A tyrosine, the only one in the binding site, sits on a loop of the target, a D-isomer specific 2-hydroxyacid dehydrogenase catalytic domain-containing protein. The site also takes in a helix and several strands.

The target sequence is: MTVSTELKDYVLDLYHPDALDLIQNIPGIQAILPGDPRMGTWHSDADGLMVRSDSRLTERDFAKAQRLRVVVKQDVGVDNIDLNAAKKRSITVHNTPLSTGH

The starting design, a 76-residue minibinder that meets the target mainly through its first helix, is: QNRDLKEIKIILLSIIQFLAELLKPEFGFSEKQKKRIEKKAEEAKEKVKKDGASKEEAIKILQEFVNFLMELIASQ

This is the structural model for those sequences.
């Protein structure tokens, strides 16, 4: 019995090209990358988001999200993410700083 | 070159954490299994962080972690 449903990961900010290649080759994950025409539909079907500092995630974003369960942020701080709104909706936010020892 | 490796390692850490958090609640895993997923994720991240790990070694670490997750899911 195979798992037929892919989990969708939207990458909202630009990452290193080799990292994008890795994300795209994970079994069971469909990665939607910057520049993809589907980028505007992430509220409908994203299971996860990968963000850096250029994107903002507001209470309205979390309220509109239909399937979102995890956000991973690659940068210092989480000021661009409404953590209370995520928590209210059982959405996990995890911070992975890029180059500093936070 | 060295900067590229550092960036690739950091995104691999993000992917490992992303997969662990996304999959932990999904398949009826017991608390013991969830803790095992967390432990395996931390071990993989530490291996990726090690000085001297090449890009190819870091990718293999990710693949092994993904394989662990897929086997655990299949055992449900």
């Amino acid at each position: 019995m195979t798992v037929s449903t892919e989990l969708k990961d939207y990458v909202l900010d630009l990452y290193h090209p080799d990292a994008l290649d890795l994300i795209q080759n994970i079994p069971g994950i469909q990665a939607i990358l910057p520049g993809d025409p589907r980028m505007g539909t992430w509220h409908s079907d994203a299971d996860g988001l990968m963000v850096r500092s250029d994107s903002r995630l507001t209470e309205r974003d979390f309220a509109k999200a239909q399937r979102l369960r995890v956000v991973v942020k690659q940068d210092v701080g989480v000021d661009n993410i409404d953590l209370n709104a995520a928590k209210k909706r059982s959405i996990t936010v995890h911070n992975t700083p890029l180059s500093t020892g936070h | 070159q060295n900067r590229d490796l550092k960036e690739i390692k950091i995104i691999l850490l993000s992917i490992i954490q992303f997969l662990a958090e996304l999959l932990k609640p999904e398949f009826g895993f017991s608390e013991k299994q969830k803790k095992r997923i967390e432990k395996k994720a931390e071990e993989a991240k530490e291996k990726v962080k090690k000085d001297g790990a090449s890009k190819e070694e870091a990718i293999k670490i990710l693949q092994e972690f993904v394989n662990f997750l897929m086997e655990l899911i299949a055992s449900q």

All structures here are computed, so every effect on binding is a prediction rather than a measurement. Each trial makes one substitution in the working design, the best binder so far.

Is the binder worse after I11→Y? No, it is predicted to bind about the same. On helix 1, tyrosine rests against the target's Y15 and A19 just as isoleucine does. The larger ring finds no new partner, and isoleucine stays.

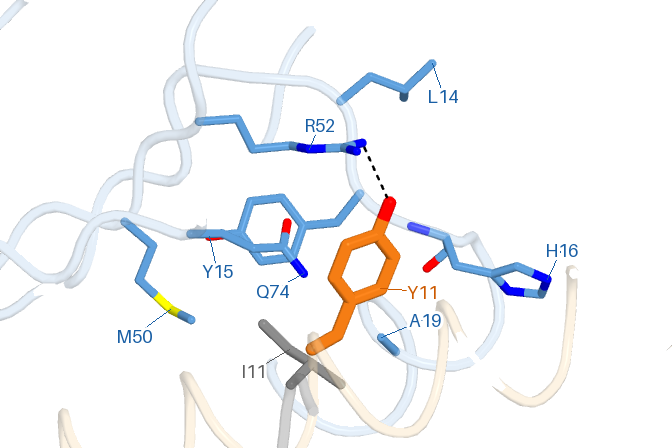
I11→Y near target Y15, H16 and A19, with the old side chain gray, the new one orange and target residues blue. Only one of the repeated predictions is pictured each time, with dashes for its possible hydrogen bonds; only those that persist from model to model count as bonds in the text.

Does P25→Y help or hurt? Neither, in the prediction. This loop proline only grazes the target's R69, and tyrosine makes no lasting contact. Binder E21 gains a hydrogen bond to target H94, but the substitution is not kept.

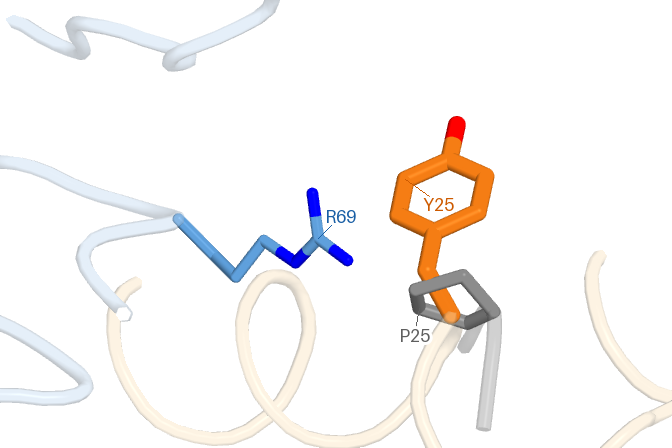
P25→Y with target R69.

Would you expect I11→L to destabilise the complex? No, modelled stability stays about the same. Leucine preserves the hydrophobic contact with target Y15 and A19, while binder Q17 gains a hydrogen bond to target H94. The working design is unchanged.

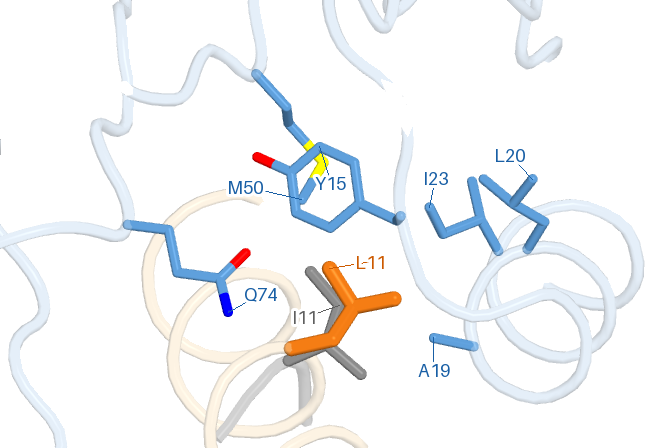
I11→L with target Y15, A19 and L20.

Can V66→I be made without losing binding? Yes, binding is expected to hold steady. Valine on helix 3 brushes the target's I26 and P27, and isoleucine, one carbon larger, settles against I26. The closer fit brings no clear benefit, so valine remains.

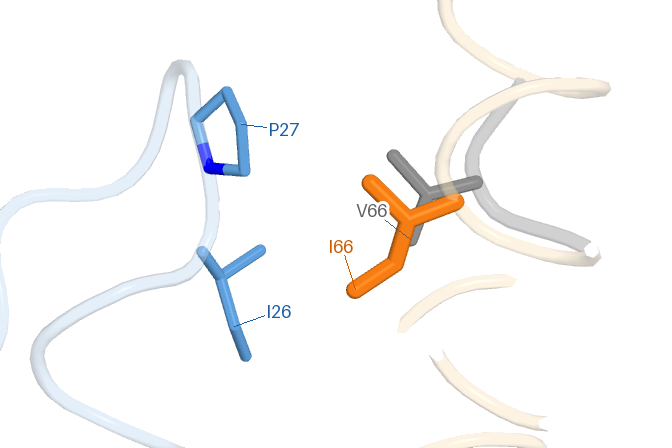
V66→I beside target I26 and P27.

Does E21→Q leave a weaker binder? No, predicted binding is much the same. The helix 1 glutamate hardly reaches target V70 and T92, whereas uncharged glutamine lies against V70 and H94. The added contact is not enough to carry it forward.

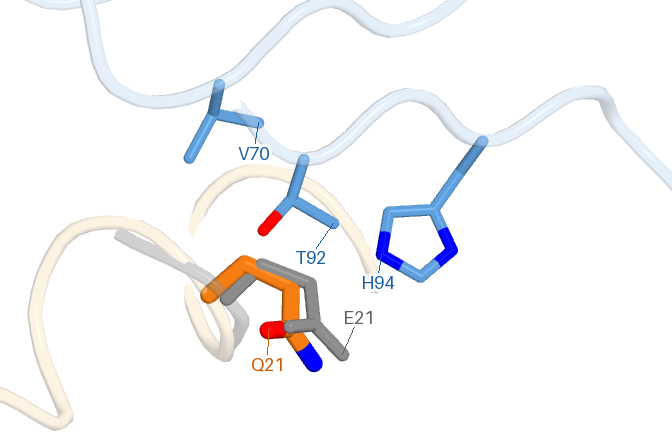
E21→Q with target V70, T92 and H94.

Is I10→V a help or a hindrance? Neither, as computed. Isoleucine on helix 1 touches the target's Q74 and L98, and the shorter valine touches T96, P97 and L98. One set of contacts seems to stand in for the other, and isoleucine stays.

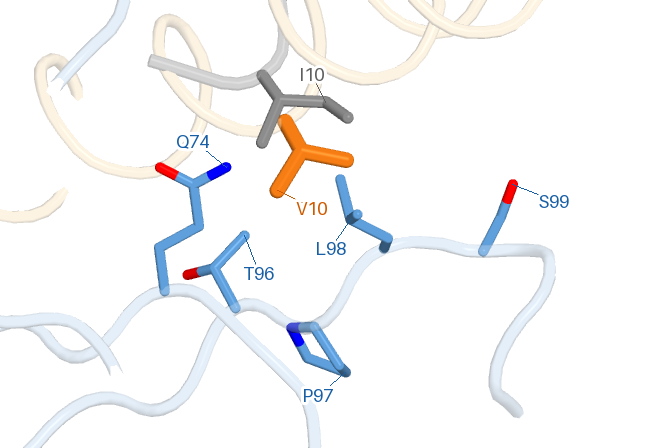
I10→V among target Q74, T96, P97 and L98.

Is L13→M likely to destabilise the complex? No, predicted stability is about level. This helix 1 leucine only skims target T96, and the more flexible methionine finds no steady partner. The working design keeps leucine.

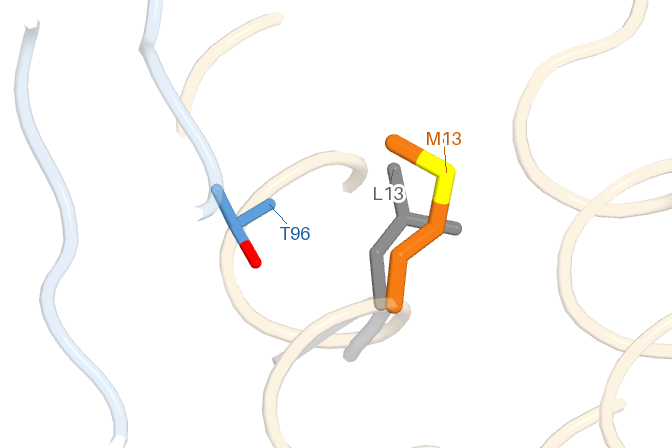
L13→M with target T96.

Can you order L22→Q without worrying about binding? No, binding is predicted to drop. Binder L22, on helix 1, nestles against the target's L7, D47 and V70, and a polar amide probably suits this largely hydrophobic spot poorly. The variant cannot be placed reliably on the target, so its contacts are unknown. Leucine is retained.

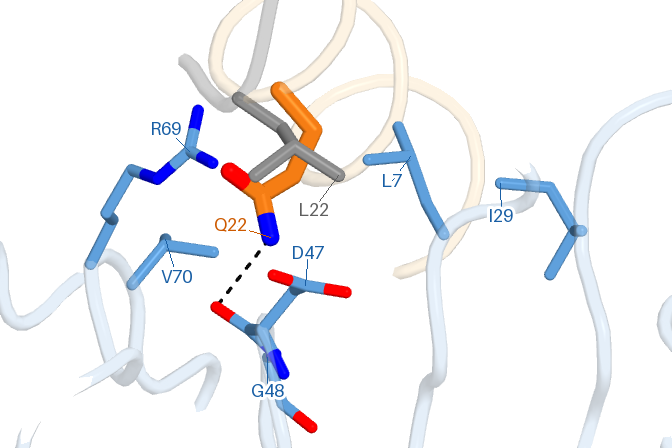
Binder L22→Q with target L7, D47 and V70.

Is the binder worse after F18→I? No, it is predicted to bind far better. Phenylalanine on helix 1 presses on the target's strands at D9, G48, V70 and V72, and isoleucine keeps the last three while leaving the charged D9. Its compact, branched shape may seat the helix better. Elsewhere, binder K6 reaches target L98 and binder I10 reaches target Y15 and R52, though binder L22 loses target L7. The substitution enters the working design.

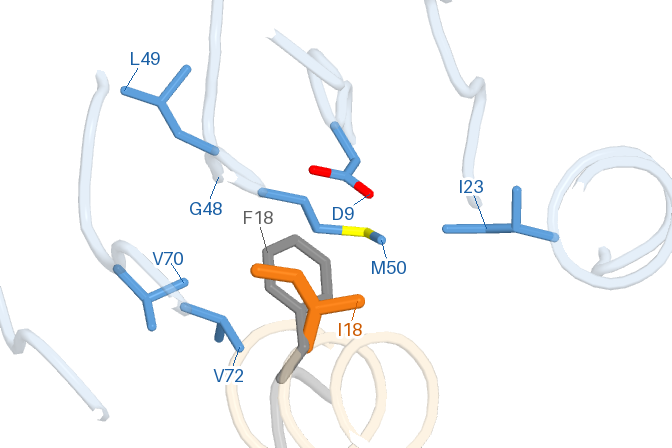
F18→I with target D9, G48, V70 and V72.

Does I18→L help or hurt? It hurts predicted binding greatly. Leucine keeps target G48 and V72 but trades V70 for D9, and among other shifts binder I10 loses target Y15 and R52. The two side chains are isomers, so shape is the likely cause: isoleucine branches closer to the backbone. Both leucine and phenylalanine touch D9, which may be a poor neighbour for a hydrophobic group. Isoleucine stays.

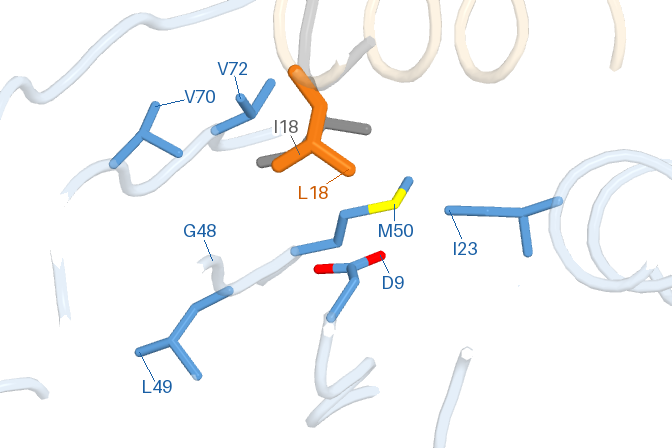
I18→L with target D9, G48, V70 and V72.

Would you expect E7→L to destabilise the complex? Yes, the modelled complex is less stable. The helix 1 glutamate lies against target H16 and forms a salt bridge with R52, whereas leucine touches only target L14. Losing the charge pair probably outweighs the contacts gained farther along the helix, so glutamate is kept.

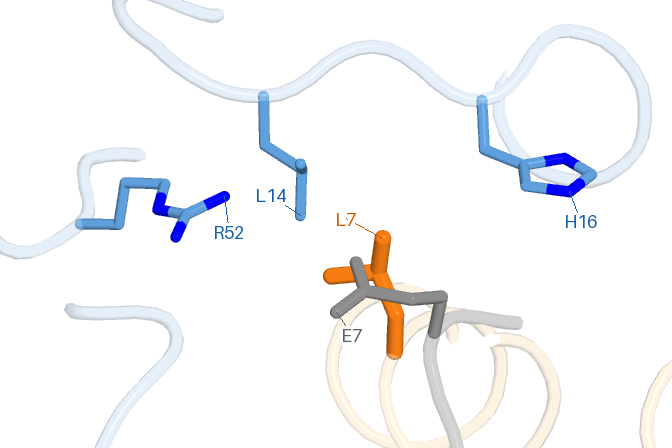
E7→L with target L14, H16 and R52.

Can K6→A be made without losing binding? Yes, predicted binding holds steady. Alanine gives up most of this helix 1 lysine's contact with target L98, while binder I18 picks up target D9 and M50. The lysine's contact seems dispensable, but removing it gains nothing and it remains.

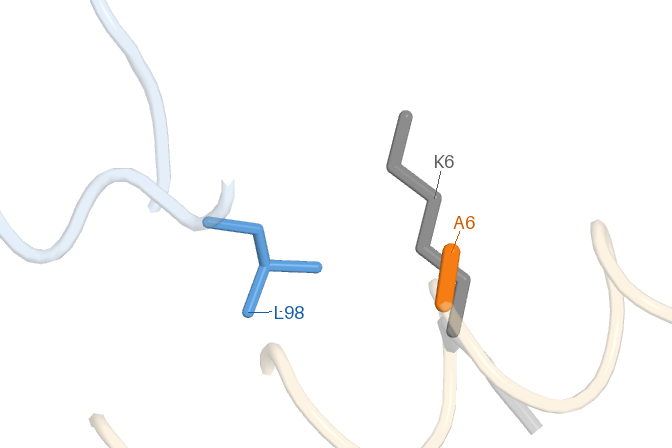
K6→A beside target L98.

Does I11→S leave a weaker binder? No, it is predicted to bind better. Isoleucine touches target Y15, A19 and L20, while serine keeps Y15 and forms a hydrogen bond to the backbone of H16. A small polar side chain may satisfy that backbone in a way that leucine and the long tyrosine do not. Neighbours shift too: binder L12 and I15 meet target A19, binder S14 bonds to target Q74, and binder I10 leaves target Y15 and R52. Serine joins I18 in the working design.

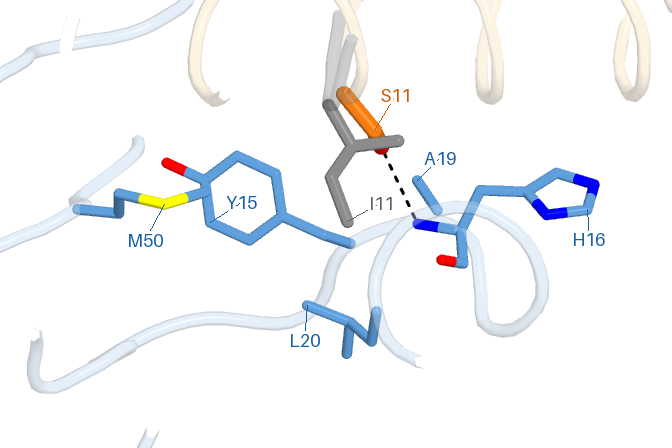
I11→S with target Y15, H16, A19 and L20.

Does I59→K help or hurt? Neither, by prediction. On helix 3, lysine preserves isoleucine's contact with the target's L22 and adds a salt bridge to its D18. Competition from water may limit what that pairing is worth, and the substitution is set aside.

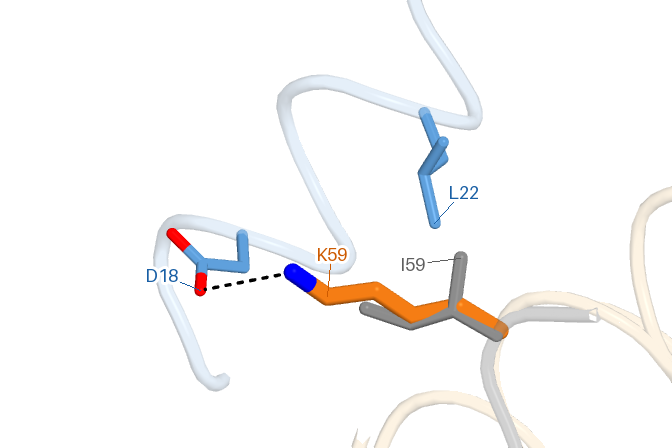
I59→K with target D18 and L22.

Is L23→M likely to destabilise the complex? No, computed stability is about the same. Either hydrophobic side chain reaches from helix 1 to target I29. Binder S14 loses its hydrogen bond to target Q74 at no evident cost, and leucine stays.

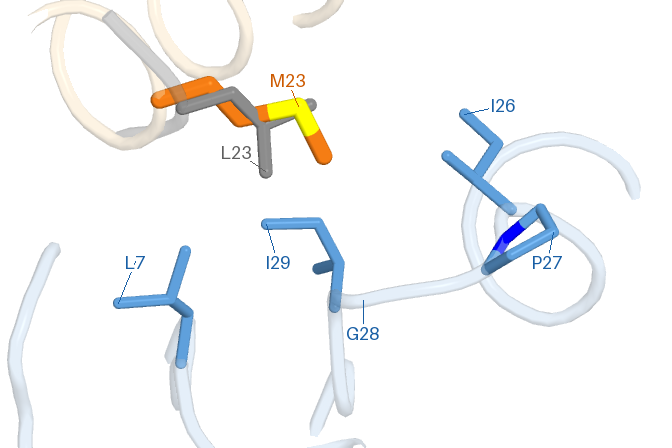
L23→M near target L7, I26 and I29.

Can you order L22→N without worrying about binding? No, binding is expected to fall. Binder L22 now sits against target I29, D47 and V70, with a backbone hydrogen bond to R69. Asparagine instead touches target L7 and bonds to D9, while binder I18 loses target V70 and binder L23 loses target I29. As with glutamine, an amide seems a poor exchange for hydrophobic packing. Leucine is kept.

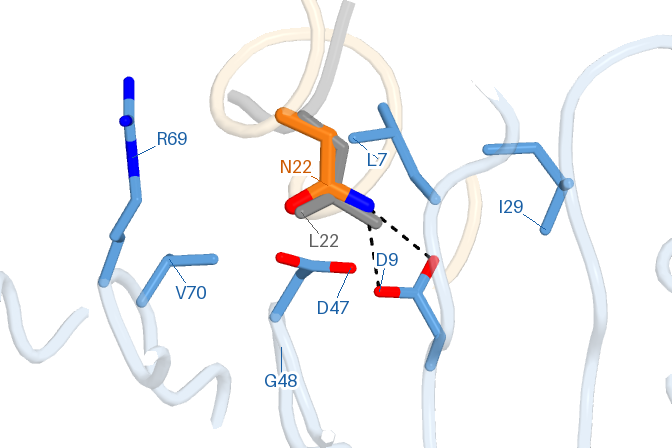
Binder L22→N with target L7, D9, I29 and V70.

Is the binder worse after L62→F? No, modelled binding is about the same. The helix 3 leucine leans on the target's L22, and phenylalanine extends the contact to its I26. Wider coverage brings no clear gain, so the working design stands.

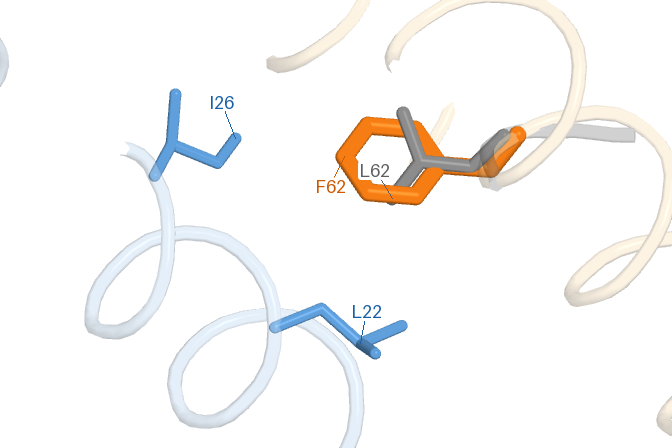
L62→F with target L22 and I26.

Does I10→R help or hurt? It helps predicted binding. Arginine keeps isoleucine's contacts with target Q74 and L98 and adds a salt bridge to D75. Its long stem plausibly does the packing while its tip supplies a charge that isoleucine and valine lack. Binder E7 loses its contact with target H16, and binder S14 its bond to target Q74, yet the substitution is carried forward.

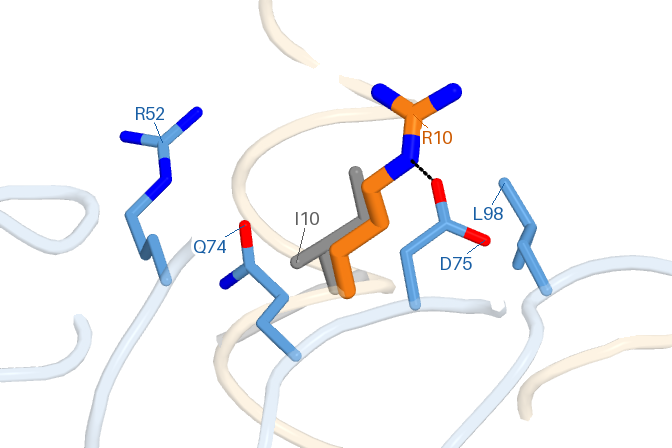
I10→R with target R52, Q74, D75 and L98.

The best design overall combines F18→I, I11→S and I10→R. It is predicted to bind far better than the starting design, and its interface is modelled with confidence.

Its sequence is: QNRDLKEIKRSLLSIIQILAELLKPEFGFSEKQKKRIEKKAEEAKEKVKKDGASKEEAIKILQEFVNFLMELIASQ

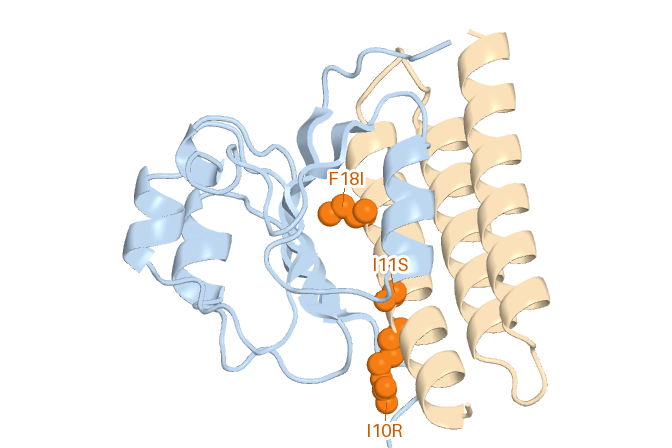
The whole final complex, with the target pale blue, the binder pale orange and side chains that differ from the start as orange spheres.

What does this target want from a binder? The predictions favor a helix with a polar stretch followed by a hydrophobic one. In the polar stretch, they favor glutamate at binder position 7 for target R52, arginine at 10 for target D75, and a small serine at 11 for the backbone of target H16. In the hydrophobic stretch, they favor isoleucine at 18 against target G48, M50, V70 and V72, and leucine at 22 against target I29, D47 and V70.

The predictions weigh against leucine or phenylalanine at 18, polar amides at 22, and replacing the charge at 7 with leucine. Binder positions 6, 13, 21, 23 and 25 tolerate the substitutions tried, and added contacts from helix 3 at 59, 62 and 66 bring no clear predicted gain.